Fitting a nanobody to the helical surface of a VapC toxin

How do you grip a surface where oily side chains sit right beside charges and hydroxyl groups? Covering the nonpolar parts is favorable, but each polar group that loses its water needs a new partner. That was the problem posed by a largely helical site on our target, a VapC family toxin from a type II toxin-antitoxin system of Tetrasphaera.

The target sequence was: MIIETSALVSILLDEPESVRLTRAVSTANRRWLSVANYVEASVVLQRRFGTARLADVDRLCTALQISIRSVTPRMGDLAVQAHVRYGQGSGHPAGLNFGDCFAYALAMDSGQPLLFVGRDFARTDVPAAAW

We began with this 124-residue nanobody: QVQLQQSGGGLVQAGGSLRLSCAASGRTSSIFYTGWFRQAPGKEREFVGGIVVDDGIATYADSVRGRFTISRDDAKATVYLQMNSLKPEDTAVYYCATLLVYRVDGIRIFELIWGQGTQVTVSS

The two are predicted to dock like this:
Amino acid sequence: MIIETSALVSILLDEPESVRLTRAVSTANRRWLSVANYVEASVVLQRRFGTARLADVDRLCTALQISIRSVTPRMGDLAVQAHVRYGQGSGHPAGLNFGDCFAYALAMDSGQPLLFVGRDFARTDVPAAAW
Amino acid sequence: QVQLQQSGGGLVQAGGSLRLSCAASGRTSSIFYTGWFRQAPGKEREFVGGIVVDDGIATYADSVRGRFTISRDDAKATVYLQMNSLKPEDTAVYYCATLLVYRVDGIRIFELIWGQGTQVTVSS
Repeated sequence: MIIETSALVSILLDEPESVRLTRAVSTANRRWLSVANYVEASVVLQRRFGTARLADVDRLCTALQISIRSVTPRMGDLAVQAHVRYGQGSGHPAGLNFGDCFAYALAMDSGQPLLFVGRDFARTDVPAAAW
Repeated sequence: QVQLQQSGGGLVQAGGSLRLSCAASGRTSSIFYTGWFRQAPGKEREFVGGIVVDDGIATYADSVRGRFTISRDDAKATVYLQMNSLKPEDTAVYYCATLLVYRVDGIRIFELIWGQGTQVTVSS
């Protein structure tokens, strides 16, 4: 399963979905996170809570056995194509942002379902992980 | 802090049964999930099954589904792995691992605690 920023942040914060998302991640066979989404989630926490909480992303990844995956040139190409097709300003209602495109790319390249919160990815052809 | 003490294991003939225990002590109210993992010599550690404390729902790896059962005793803060119809392929060191979840300043903190391991040997 591919984990992306919205799911990761929801698990870390006391949001209504956090328990269900944590169960889904804990029982998955594989748990991958693009390094782009790792950075994005870390920036979200840094902006909201300051630098004191940055270690919490690393602690979560270790505790849930999440593997952080490099962005290769191939992943970069897939992310660009995702933005052309589904990105903000493309005219498509999915409206994927910069970080979303890397999560999309990793899911499509690996053939793994994407765990996400909200509607943006639901409007794409990415396979969705159940939660 | 939480500590895990494993017990139960040993040598059993194929077709036999064993029950493993994972007893938690300390701040056990932080326990969200307890999983069982196993590692055979020269192989990577693999998921066996796990149980979420909140709803008591257990999940299992395909290789053990129908043969292994996870249960818990909340009063003793103990999780059990009942292993039935054991095969030589089940021979491994079995580990329990407990995911702790607690809050600090509106953020959930996650910690994974491992038991010491228990040898299970299934003879043909």

I will number residues sequentially along each chain, without an antibody numbering scheme. All mutations were in the binder, and each variant was made from the best design so far. Every structure and every shift in binding came from computation, and none was measured.

1. When F32V was introduced, the predicted verdict for binding was severe impairment. In the starting design, F32 in CDR1 rested against the target's V19 and T22. With valine there, the nanobody could not be placed reliably on the target. Valine is hydrophobic too, but much shorter, so the reach and broad face of the ring probably mattered. The starting design was retained.

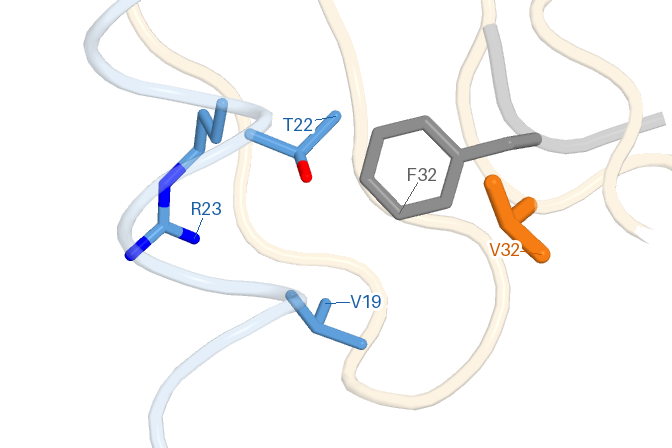
F32V is shown with the old side chain in gray, the new one in orange, and target residues V19, T22 and R23 in blue. Only one of the repeated predictions is pictured each time, with dashes for its possible hydrogen bonds; a bond that most other predictions lack is treated as absent in the text.

2. For the variant with F32R, T59V and G106Y, the predicted affinity declined steeply. Beforehand, F32 had covered target V19 and T22, T59 in CDR2 had leaned on target T27, and G106 in CDR3 had grazed target L13 and D14. Afterward, there was no trustworthy complex to inspect. Placing a charge against the target's valine may have been costly, but the other mutations could have contributed as well. None was kept.

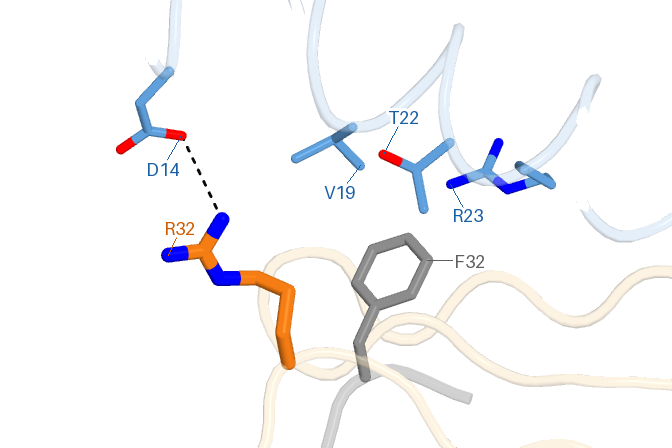
F32R is shown with target residues D14, V19, T22 and R23.

3. The variant with L100I and F110Y formed a tighter predicted complex than the best design so far. In CDR3, F110 had nestled against target I11, L12 and L60. Tyrosine kept the contacts with I11 and L60 and added a hydrogen bond to the target backbone at I11, showing how one side chain can cover nonpolar surface and satisfy a polar group. Position 100 had no consistent target contact before or after. The hydrogen bond was thus a plausible explanation, although I100 could have altered the loop's shape. Both mutations were carried forward.

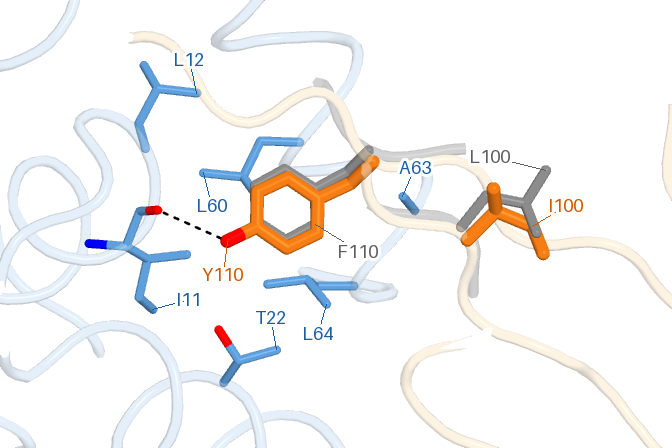
F110Y and L100I are shown with target residues I11, L12, T22, L60, A63 and L64.

4. With Y33S, D54S and L112I, the binder appeared in the prediction to hold the target more tightly. Serine at 33 gave up the tyrosine's contacts with target S26 and T27. Position 54, previously without a steady partner, now brushed target V19, while isoleucine at 112 kept target A63 but lost Q65. Elsewhere in CDR3, V104 settled against target R53 and I109 against target D56. The mutated residues mostly lost contacts, so the benefit may have come from a small resettling of the loops. No single mutation could take the credit, and all three were kept.

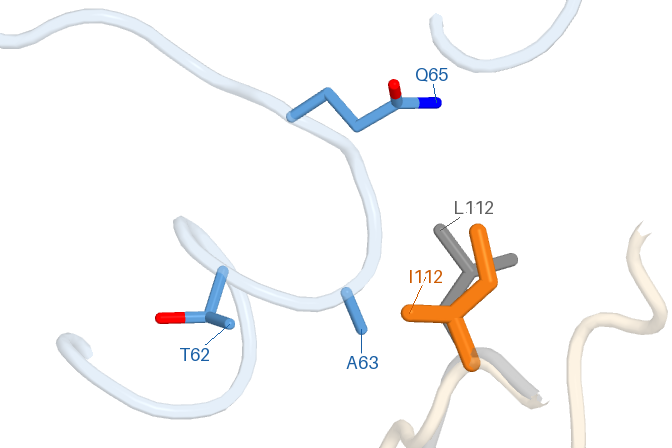
L112I is shown with target residues T62, A63 and Q65.

5. Next came T59N, and predicted binding was enhanced by it. Threonine had simply rested on target T27, whereas asparagine made a hydrogen bond to that residue's backbone. An amide suits such a spot, because backbone groups at a helix end often lack partners. The wider interface shifted too: F32 gained target R23, and framework residues F37 and F47 reached target Q65 and A28, respectively. CDR3 meanwhile lost packing against target R53 and F49 and a backbone hydrogen bond to target L12. The trade was apparently favorable, and N59 stayed.

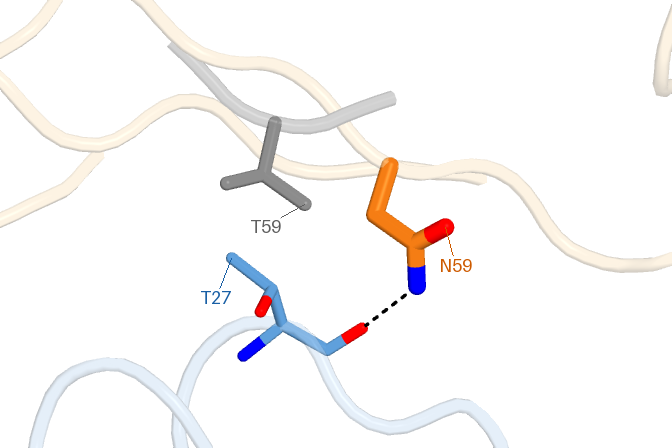
T59N is shown with target residue T27.

6. R108N rendered the binder less potent, by prediction, than the best design so far. Arginine had lain against target D14 and formed a salt bridge with it. Asparagine made hydrogen bonds to D14 and the target backbone at I11, and the backbone link to target L12 returned. However, F32, F37 and F47 lost their newly acquired contacts. Either that shift or the missing charge pair may have outweighed the added hydrogen bonds, so R108 remained.

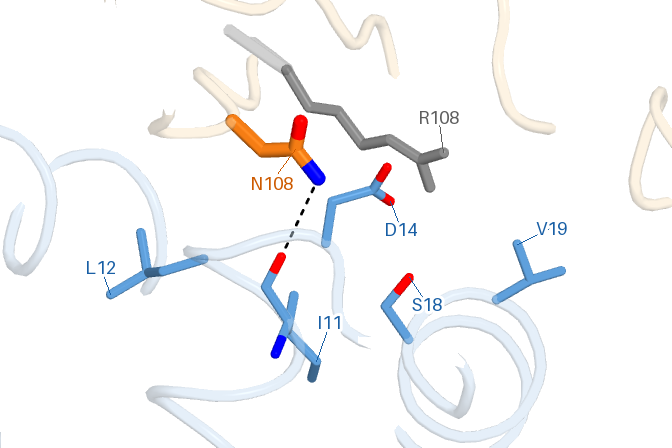
R108N is shown with target residues I11, L12, D14, S18 and V19.

7. When G50Q and E111L were introduced, the computed verdict was a large loss of binding. Glutamine at 50 pressed on target T27, which glycine had only skimmed, and position 111 stayed in marginal contact with target A63. CDR2 gained hydrogen bonds to target R23, but the binder again lost the contacts of F32, F37 and F47 with target R23, Q65 and A28. The larger residue at 50 may have propped the framework away, although the removal of the charge at 111 was not tested separately. Both were discarded.

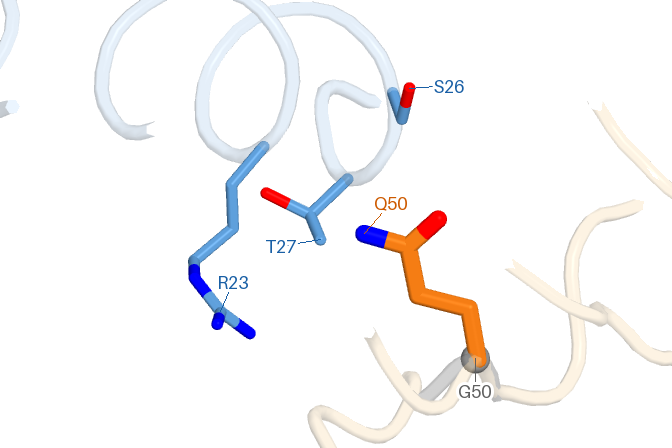
G50Q is shown with target residues R23, S26 and T27, with the old binder laid onto the new pose.

8. For the S33H variant, the computed affinity fell sharply. Serine had scarcely reached target S26, while histidine sat against it. The binder's D105 also gained a salt bridge to target R53, but F47 came away from target A28 and N29, and I112 from target T62. A local gain seems to have cost packing elsewhere. Size alone was an incomplete explanation, since earlier designs had accommodated tyrosine here. Serine was retained.

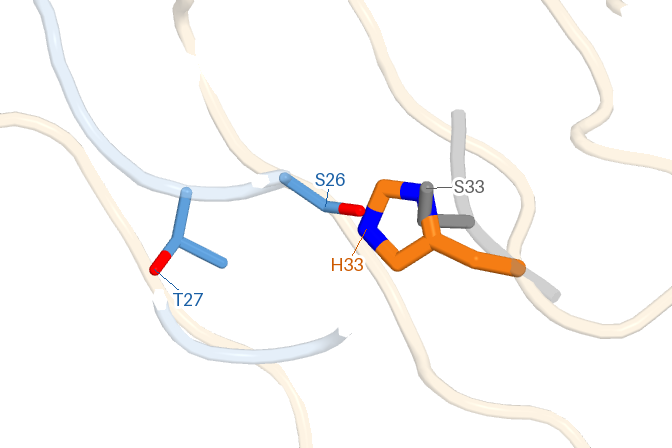
S33H is shown with target residues S26 and T27.

9. The complex between the target and the R103H variant was predicted to be far weaker than that of the best design so far. R103 in CDR3 had formed a salt bridge with target D14, and histidine replaced this with a hydrogen bond. Histidine is shorter and mostly uncharged at neutral pH, which suggests that this position benefited from a long, positive side chain. A new contact between Y110 and target T22 did not compensate, and arginine stayed.

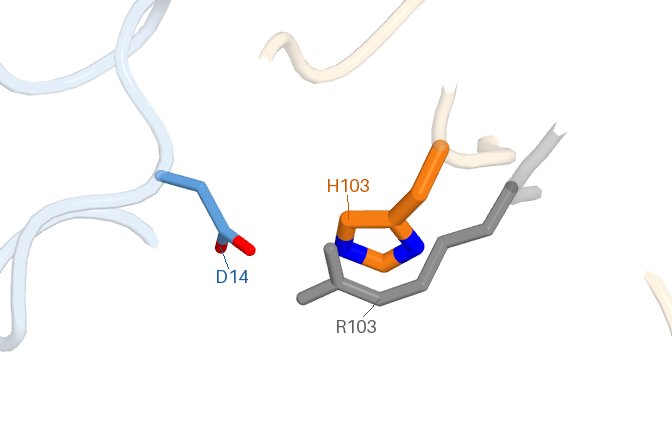
R103H is shown with target residue D14.

10. With I100L and Y110W, the modelled binder appeared to grip the target more tightly. Position 100 returned to leucine, still without a lasting target contact. Tryptophan at 110 gave up the hydrogen bond and packing at target I11, and instead spanned target V19, T22 and L60. Its larger ring may have covered the surface between the helices more effectively, though its effect was not separated from that of the reversion. This variant became the best design so far.

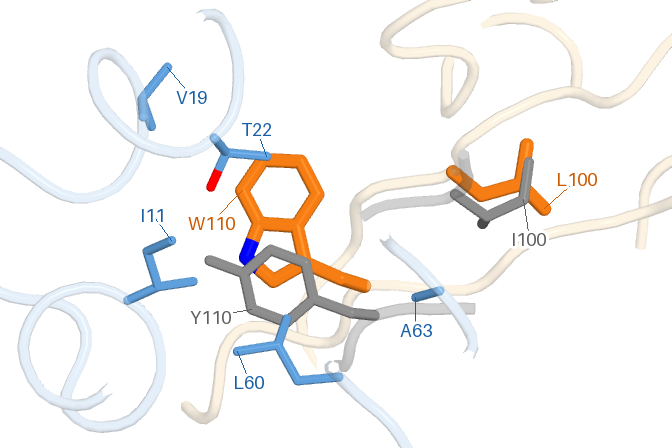
Y110W and I100L are shown with target residues I11, V19, T22, L60 and A63.

11. Here R103S, R108I and E111Y were examined together, and predicted binding was greatly diminished. Both arginines had formed salt bridges with target D14. Serine at 103 made no stable contact, and isoleucine at 108 touched the aspartate without offering a countercharge. Tyrosine at 111, like glutamate before it, hardly met target A63. Leaving the target's carboxylate without either positive partner was the likeliest cause, and the variant was dropped.

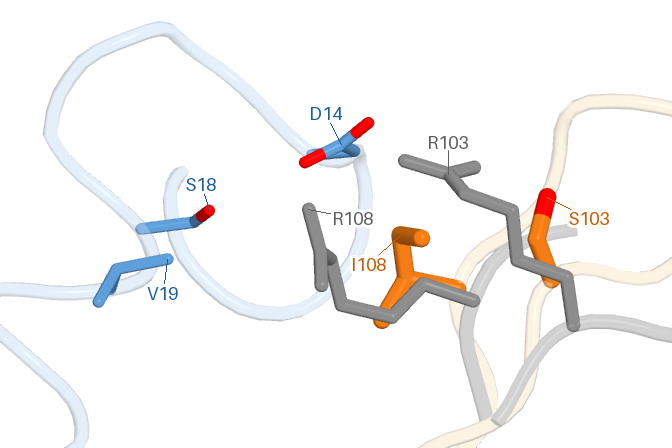
R108I and R103S are shown with target residues D14, S18 and V19.

12. W110Y with I112L left the binder's predicted potency about equal to that of the best design so far. Tyrosine kept target T22 and L60 and exchanged V19 for I11. Leucine kept target A63 and Q65 but lost T62, while R108 added a hydrogen bond to target S18. Both positions seemed to tolerate related side chains, unless opposing effects cancelled, so tryptophan had no clear claim to superiority. With nothing gained, W110 and I112 remained.

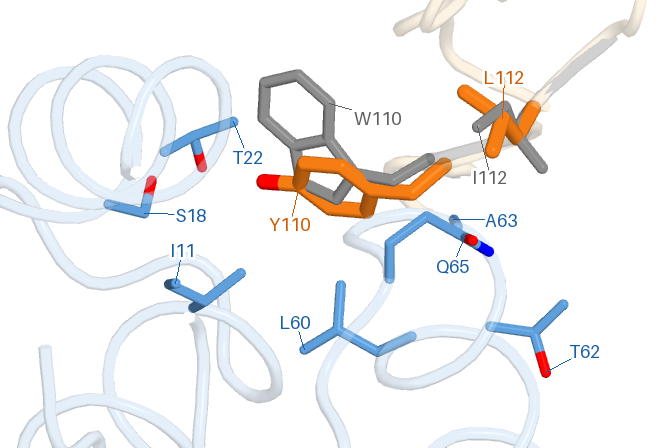
W110Y and I112L are shown with target residues I11, S18, T22, L60, T62, A63 and Q65.

13. When N59H and R108M were introduced, the predicted verdict was essentially no change. Histidine stayed against target T27 without the backbone hydrogen bond, and methionine stayed against target D14 without the salt bridge. W110 gained target I11 and L12 and lost T22, which may have offset those losses. The charge at 108 was therefore dispensable in this setting, with R103 still present. Perhaps methionine preserved a long, flexible shape that asparagine had lacked. Neither mutation was adopted.

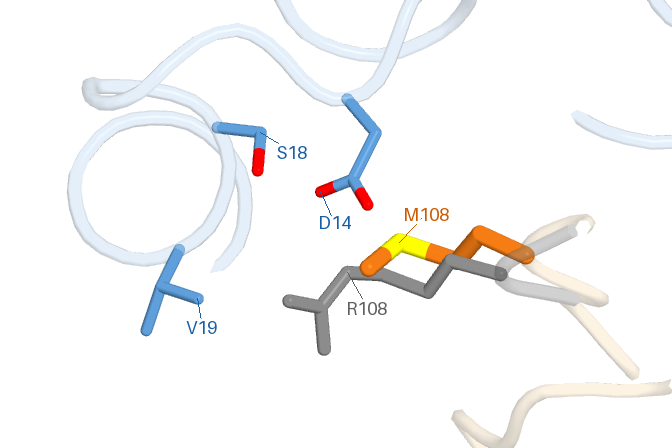
R108M is shown with target residues D14, S18 and V19.

14. For the V52L variant, the expected affinity dropped heavily. V52 in CDR2 had lain against target R23, the same arginine that paired with the binder's D55. With leucine, no dependable binding arrangement emerged. Leucine adds only one carbon, but it branches farther from the backbone, so it may have crowded a snug fit. There were no reliable new contacts to confirm that idea, and valine was kept.

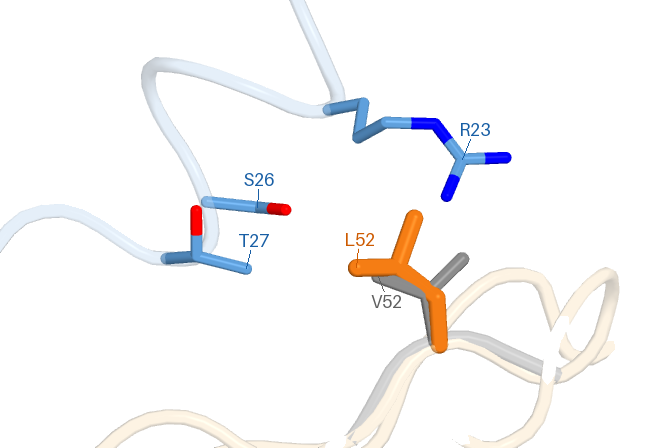
V52L is shown with target residues R23, S26 and T27, with the variant laid onto the earlier design's pose.

15. The variant carrying S33Y, N59T and L99Y was predicted to bind much less tightly than the best design so far. S33 had brushed target S26, N59 had bonded to the target backbone at T27, and L99 in CDR3 had covered target A63 and L64. The variant's position on the target was too uncertain to interpret. Because Y33 and T59 had been tolerated at the start, suspicion fell on the bulky, more polar tyrosine at 99, though the reversions could also have hurt. All three were rejected.

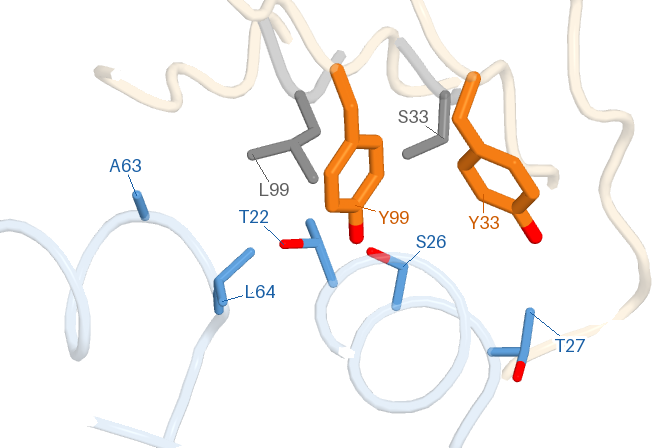
L99Y and S33Y are shown with target residues T22, S26, T27, A63 and L64.

16. Then D55S, L99F and R103K were examined, and computed binding was strongly diminished. Serine at 55 lost the salt bridge to target R23, and lysine at 103, despite its positive charge, failed to hold target D14. Phenylalanine at 99 met target R59, T62 and A63, where leucine had met A63 and L64, and the whole nanobody sat differently. The broken charge pairs could have been a cause or a consequence of that move. None of these mutations was kept.

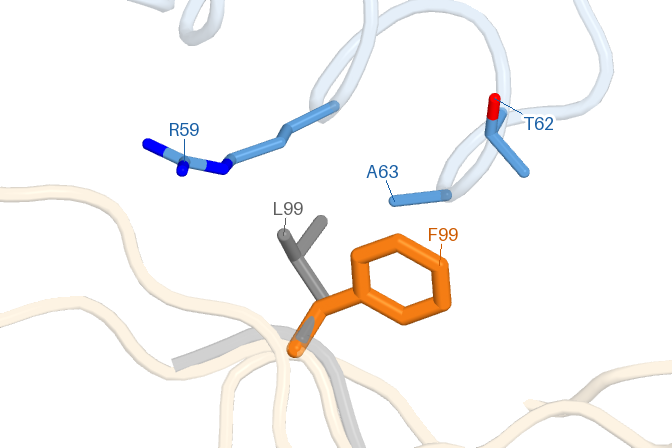
L99F is shown with target residues R59, T62 and A63, with the old binder laid onto the new pose.

The best design overall was variant 10, which differed from the start by Y33S, D54S, T59N, F110W and L112I. It was predicted to bind far better than the starting nanobody, and its interface was modelled with confidence.

Its sequence was: QVQLQQSGGGLVQAGGSLRLSCAASGRTSSIFSTGWFRQAPGKEREFVGGIVVSDGIANYADSVRGRFTISRDDAKATVYLQMNSLKPEDTAVYYCATLLVYRVDGIRIWEIIWGQGTQVTVSS

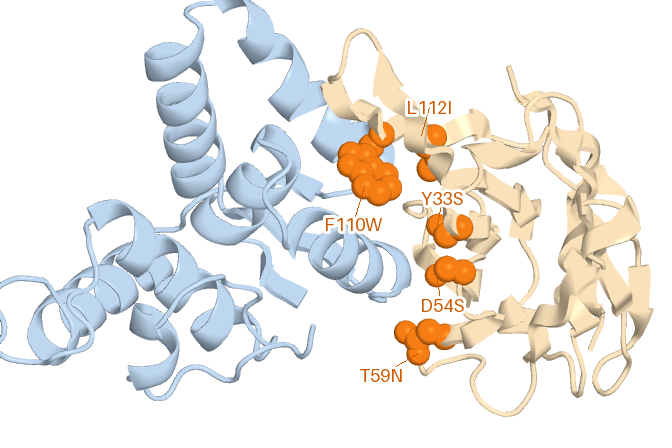
The whole final complex is shown with the target in pale blue, the binder in pale orange, and the side chains that differ from the start as orange spheres.

So what did this target want from a binder? The predictions favored a well-fitted hydrophobic center: phenylalanine at 32 against target V19 and R23, valine at 52 against R23, and leucine at 99 against target A63 and L64. They accepted tryptophan or tyrosine at 110 over target T22 and L60, and isoleucine or leucine at 112 beside target A63. The framework extended this surface, with F47 on target T27 through N29, and F37 and W114 on target Q65.

Around that center, they favored arginine at 103 opposite target D14, supported by a long side chain at 108, and asparagine at 59 for the target backbone at T27, though histidine there was tolerated alongside M108. The best design also kept serine at 33 and paired D55 with target R23, a salt bridge never tested alone.

The predictions argued against shrinking 32, enlarging 52, placing histidine at 33 or asparagine at 108, and replacing R103. Less directly, they also disfavored glutamine at 50 and aromatic rings at 99. Several weaker variants gained a local contact while losing framework packing, so judge each new contact by what happens across the whole interface.